User: The target is an Hpt domain-containing protein from unclassified Acaryochloridaceae: MSLGPIDHHQLQEYSQGDLVFEQELLALFIADTQQHLEQLQGAVTQQEWETAREVAHHIKGASGHVGAQVMSRIAAQLETQSQQQQPLDLLFQDLQTAYTAVILWVANQPQNIIPPG

The starting binder is a nanobody: QVQLVESGGGSVQAGGSLRLSCAASGYEHWIWPSGWFRQAPGKEREGVAALFSGPTSTYYADSVKGRFTVSLDNAKNTVYLQMNSLKPEDTALYYCAALGLFPSSGDVTYMTFYWGQGTQVTVSA

Where does it sit?

Model: On a mostly helical surface. Numbering each chain sequentially, the binder's CDR3 lies against target A27, I30, A31 and V106, CDR2 against T97 to L104, and the framework against L104, A107, N108 and the loop at N112 and I113. Every structure and binding outcome here is computed rather than measured.

User: Take P55L+L101Y+F113M. Binder P55 has no steady contact, L101 touches target I30 and A31, and F113 touches target I103, V106, A107 and N112. Does the mutant or the start bind more strongly?

Model: The start, by a wide predicted margin. The mutant finds no reliable pose. Disturbing two hydrophobic contacts may explain it, but no single mutation can be blamed.

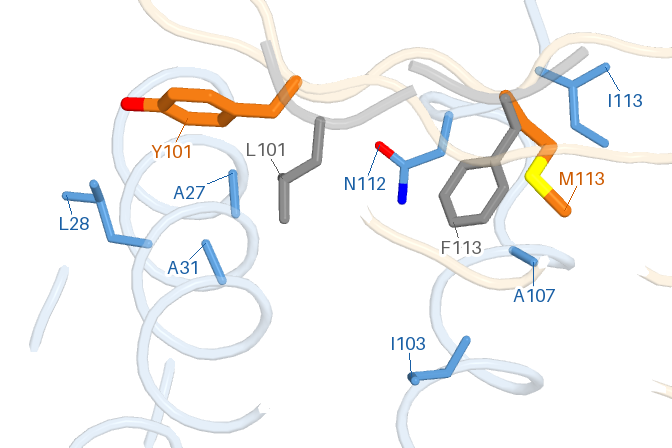
F113M and L101Y near target A31, I103 and A107, with old side chains gray, new ones orange and target residues blue. Only one of the repeated predictions is pictured each time, with dashes for its possible hydrogen bonds; only those that persist from model to model count as bonds in the text.

User: Does P55L+M111W sacrifice binding strength? Binder M111 rests on target A27 and V106.

Model: Yes, heavily, in the prediction. Again the pose is uncertain. Tryptophan may be too bulky for methionine's place, though P55L changes too.

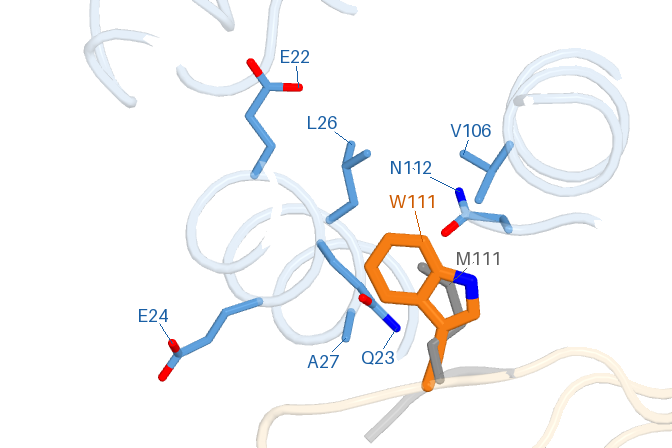
M111W near target L26, A27 and V106.

User: Is S53R+T109I an improvement or a regression? Binder S53 has no steady contact, and T109 grazes target A27, L28 and A31.

Model: A predicted improvement, so it becomes the working design. I109 settles against target A27, R53 finds no steady partner, and binder L101 loses target I30. Isoleucine plausibly suits this nonpolar patch better than threonine, but neither mutation is isolated.

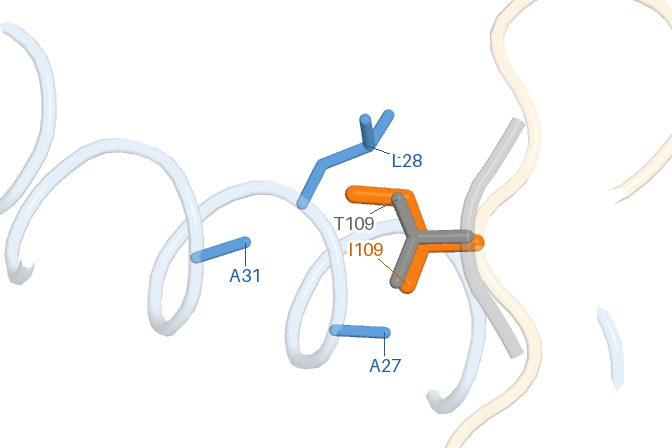
T109I near target A27, L28 and A31.

User: Does H29S+W32L make the binder stick better? Its H29 has no steady contact, while W32 leans on target Q34.

Model: No, modelled binding worsens. Neither new residue holds a contact. Losing Q34 could matter, as could a change in CDR1's shape.

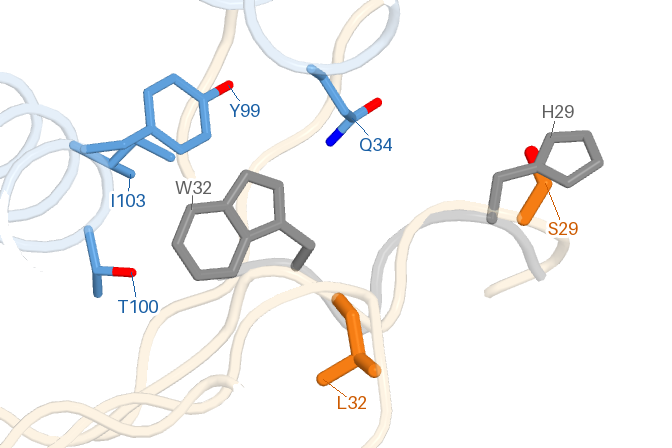
W32L and H29S, with target Q34, Y99 and I103.

User: Rank G100V against the working design. Binder G100 has no steady contact.

Model: The working design appears stronger. V100 stays off the target, while binder P55, L99 and M111 gain target L37, I30 and Q23, respectively. Those gains don't explain the decline; perhaps CDR3 needs glycine's backbone freedom.

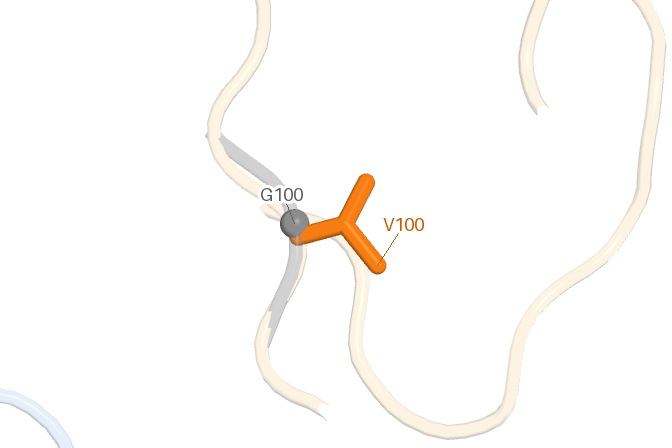
G100V, with no target residue close enough to draw.

User: Does P55E+F113M cost strength? Binder P55 now touches target Q41, and F113 touches target V106, A107 and N112.

Model: Yes, the predicted loss is large, with no dependable pose. F113M recurs from an earlier setback, but a new charge at 55 could also contribute.

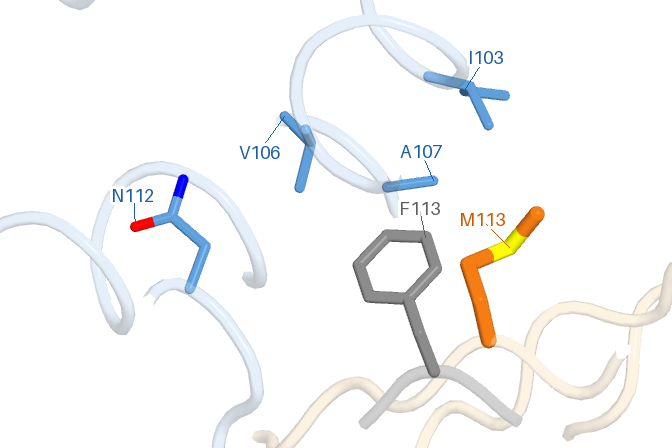
F113M near target V106, A107 and N112.

User: Is T58Y+I109V+F113Y a step forward or back? Binder T58 has no steady contact, I109 meets target A27, and F113 sits as before.

Model: A big step back, as modelled, with no settled pose. Tyrosine's hydroxyl may fit poorly in the largely nonpolar spot at 113, though the other mutations cloud that.

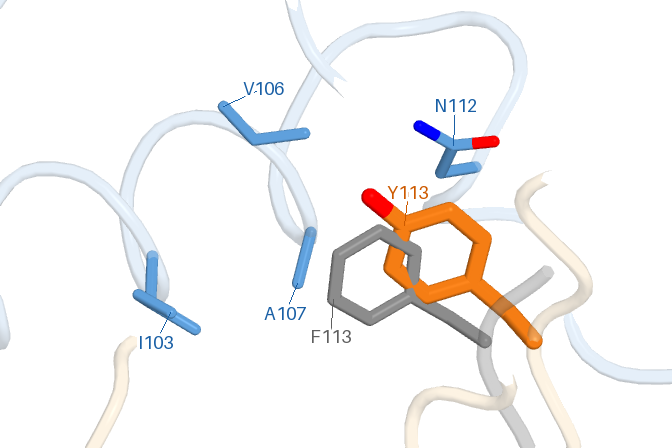
F113Y near target I103, V106 and A107.

User: Does M111Y tighten binding? Binder M111 lies on target L26, A27 and V106.

Model: No, binding is expected to weaken. Y111 keeps those partners and adds target Q23, with a backbone hydrogen bond, and binder L101 regains target I30. However, binder F52 loses target Y99, and W115 loses target I113. The rigid ring may nudge the binder away elsewhere.

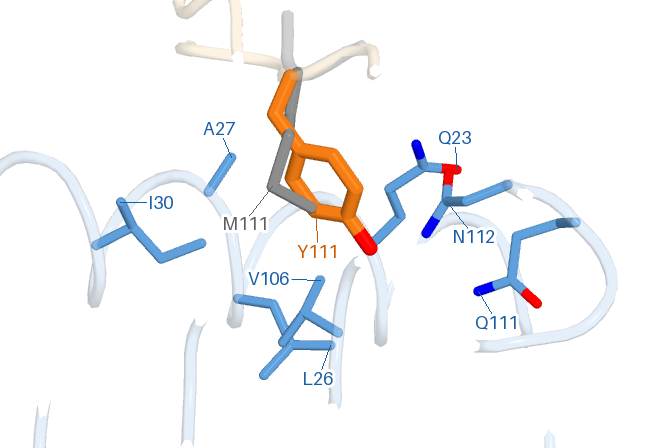
M111Y near target Q23, L26, A27 and V106.

User: How does M111N, at that same spot, rank against the working design?

Model: The working design is predicted to be far stronger, and the mutant has no reliable pose. Short, polar asparagine probably cannot cover this hydrophobic patch. Together with tyrosine, that suggests both shape and nonpolar character matter.

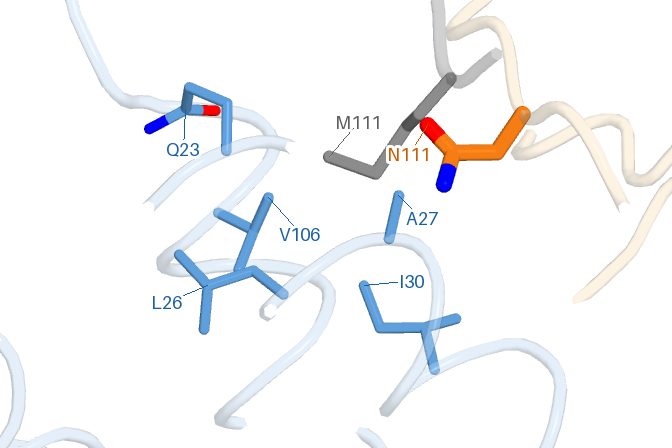
M111N near target L26, A27 and V106.

User: Does W32V give up strength by removing the binder's ring from target Q34?

Model: No, computed strength is about preserved, and the working design stays. V32 only brushes Q34, so that contact seems dispensable and is unlikely to explain H29S+W32L by itself.

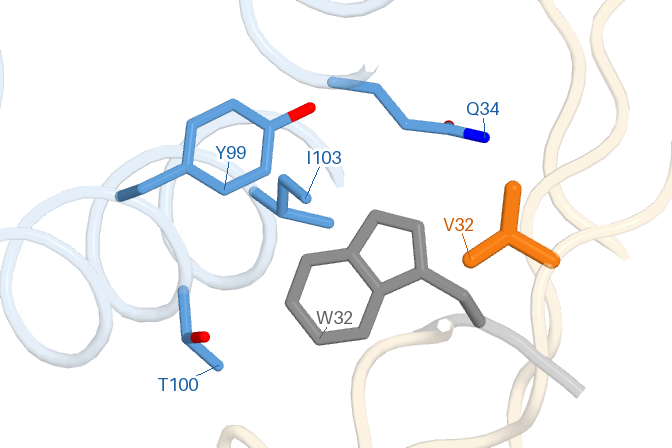
W32V near target Q34, Y99 and I103.

User: Is F52N+L101E+F113V an improvement or a regression? Binder F52 touches target Y99, L101 target A31, and F113 target V106, A107 and N112.

Model: A severe predicted regression, and the pose shifts. N52 hydrogen-bonds to target Q34, but E101 has no steady contact and V113 keeps only target A107. Binder I109 loses target A27, and W115 loses target N112 and I113. Stripping hydrophobic bulk from CDR3 is a plausible cause.

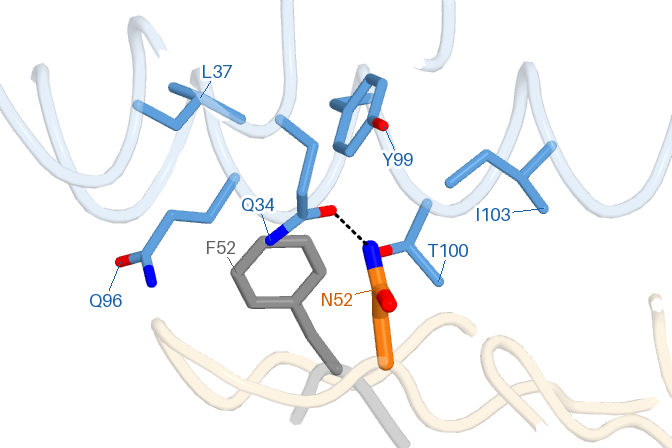
F52N near target Q34, Y99 and T100.

User: Does S57T+I109L improve the grip? Binder S57 touches target Q96, and I109 target A27.

Model: No, predicted binding stays roughly level, so the working design stands. T57 keeps Q96, L109 covers target A27 and L28, and binder M111 gains target Q23. Both swaps conserve chemistry, which probably explains the tie.

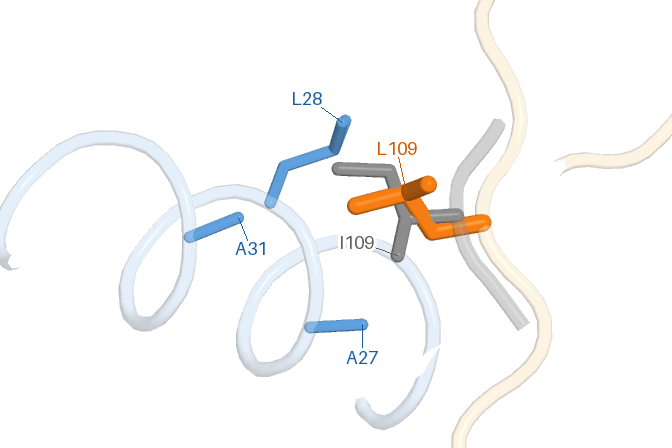
I109L near target A27, L28 and A31.

User: Rank F52N alone, which takes the binder's ring off target Y99.

Model: The mutant appears stronger and becomes the working design. N52 lightly touches target Q34, Y99, T100 and I103. Binder G54 gains a backbone hydrogen bond to target Q34, and P55 reaches target L37. The smaller residue may let CDR2 settle closer. This also points to L101E or F113V as the earlier triple's problem.

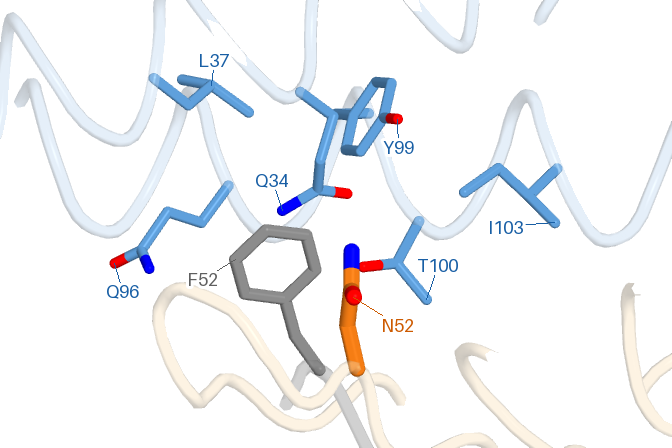
F52N near target Q34, Y99, T100 and I103.

User: Does W32L+M111Y sacrifice strength? Binder W32 now has no steady contact, and M111 still covers target L26, A27 and V106.

Model: Yes, predicted strength falls. L32 stays off the target, and Y111 adds target I30 and N112. Binder N52 hydrogen-bonds to target Q34, but G54 loses that bond and P55 loses target L37 and E38. As before, gains around the tyrosine may be paid for in CDR2.

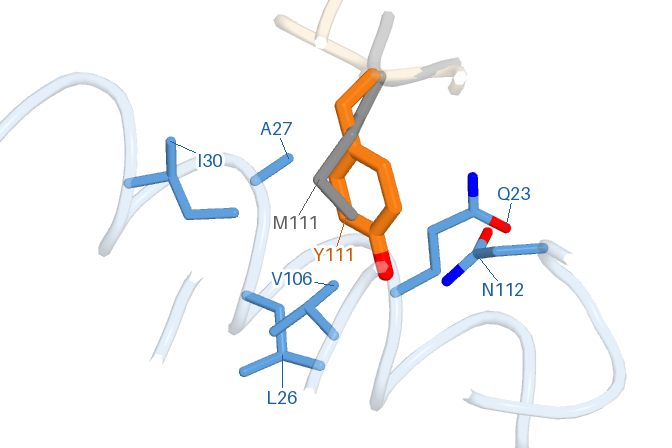
M111Y near target L26, I30, V106 and N112.

User: Is L99M+D107G+F113W better or worse? Binder L99 grazes target I30 and I103, D107 grazes target L28, and F113 meets target V106, A107 and N112.

Model: Far worse, by prediction. M99 rests on target I30, G107 has no steady contact, and W113 trades target V106 for I103. Binder N52 bonds to target Q34, and V108 reaches target E24. The contacts don't explain so large a drop, though 113 is altered once more.

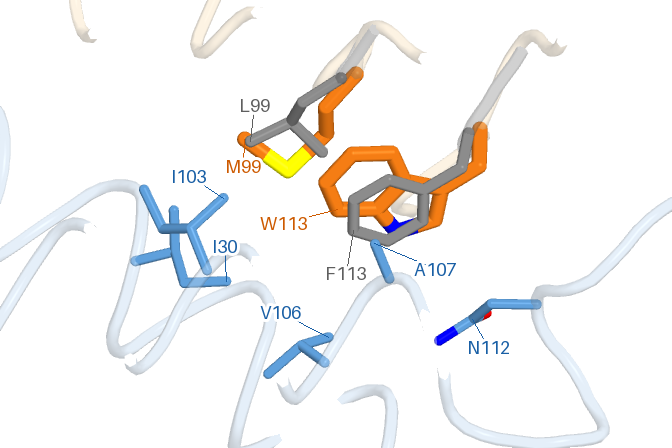
F113W and L99M near target I30, I103 and A107.

User: Does P33A+M111Y help it stick? Binder P33 touches target I103, and M111 sits as before.

Model: No, modelled binding declines. A33 keeps I103, while Y111 adds target Q23, I30 and a hydrogen bond to N112. Binder I109 slides from target A27 to A31. Every mutant with Y111 so far fares worse, so its extra contacts seem not to mean a better fit.

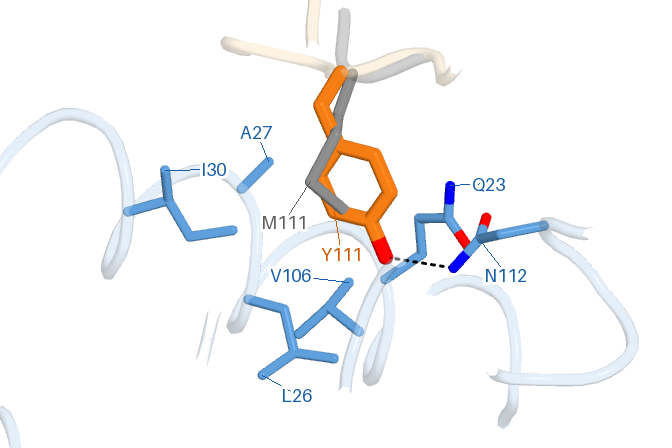
M111Y near target Q23, I30 and N112.

User: Rank N52L+L101A against the working design. Binder N52 brushes target Q34, Y99, T100 and I103, and L101 touches target A31.

Model: The working design is predicted to win by far. L52 lies on target Q96 and Y99, and A101 has no steady contact. Binder G54 loses its bond to target Q34, and P55 loses target L37 and Q41. Leucine may hold CDR2 away much as phenylalanine seems to, while alanine is probably too short.

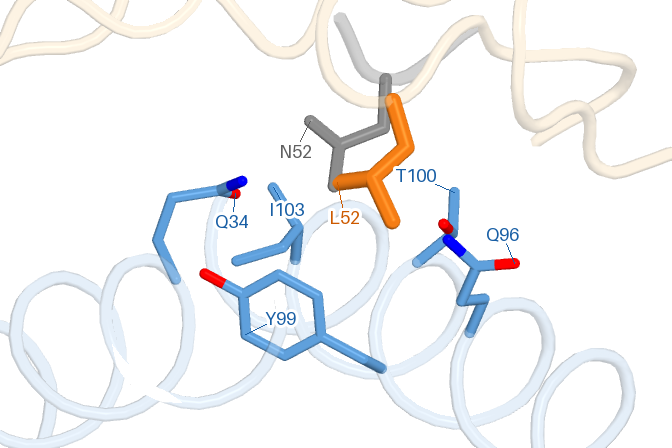
N52L near target Q34, Q96 and Y99.

User: Does G54K+P55L+V108K cost strength? Binder G54 makes a backbone hydrogen bond to target Q34. P55 touches target L37, E38, Q41 and F92, with a backbone bond to Q96. V108 has no steady contact.

Model: No, predicted strength improves, and this becomes the working design. K54 lies against target E38, L55 against target L37 and E38, and K108 forms a salt bridge with target E24. Binder N52 takes over the bond to target Q34. Lysines beside glutamates plausibly help, though no mutation is isolated. P55L is tolerated here, which hints that its partners caused the earlier losses.

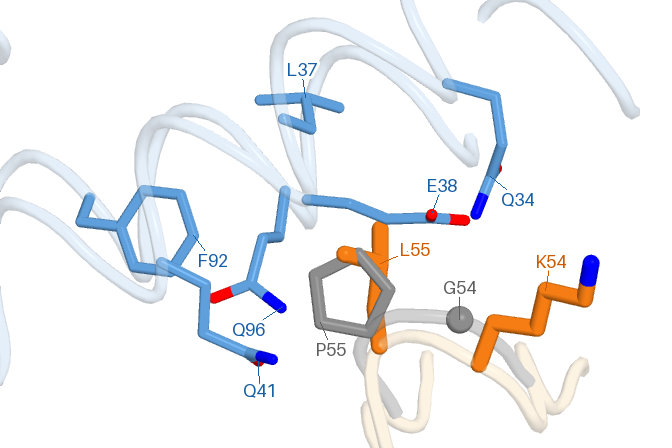
P55L and G54K near target Q34, L37 and E38.

User: Which design is best overall?

Model: That one, carrying F52N+S53R+G54K+P55L+V108K+T109I. It has a confidently modelled interface and is predicted to bind far better than the start: QVQLVESGGGSVQAGGSLRLSCAASGYEHWIWPSGWFRQAPGKEREGVAALNRKLTSTYYADSVKGRFTVSLDNAKNTVYLQMNSLKPEDTALYYCAALGLFPSSGDKIYMTFYWGQGTQVTVSA

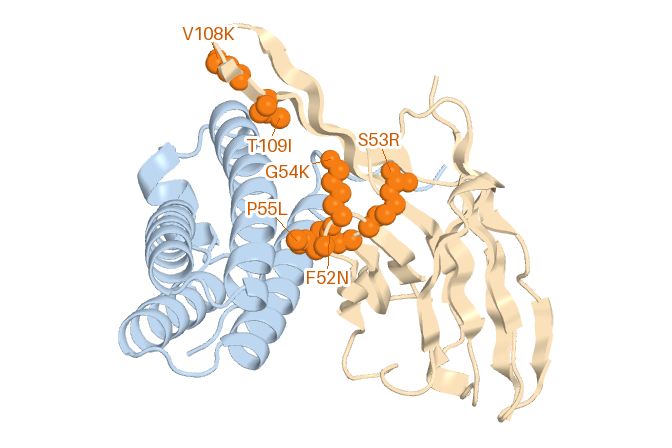
The final complex, with the target pale blue, the binder pale orange and side chains that differ from the start as orange spheres.

User: What does this target want from a binder?

Model: The predictions favor a hydrophobic center with polar edges. In CDR3, keep flexible M111 on target L26, A27 and V106, F113 on target V106, A107 and N112, L101 on target A31, and isoleucine or leucine at 109 on target A27 and L28.

At the edges, they favor small, polar N52 facing target Q34 and, as a set, binder K54, L55 and K108 near target E38, L37 and E24. Binder F37, R45, A50, Y59 and W115 hold the stretch from target T97 to I114, though no mutant tests them.

Avoid aromatic or short polar residues at binder position 111, valine at 100 and probably large hydrophobic residues at 52. Be wary of changing L101 or F113: every mutant that does so is predicted to be far worse, although each carries other mutations too.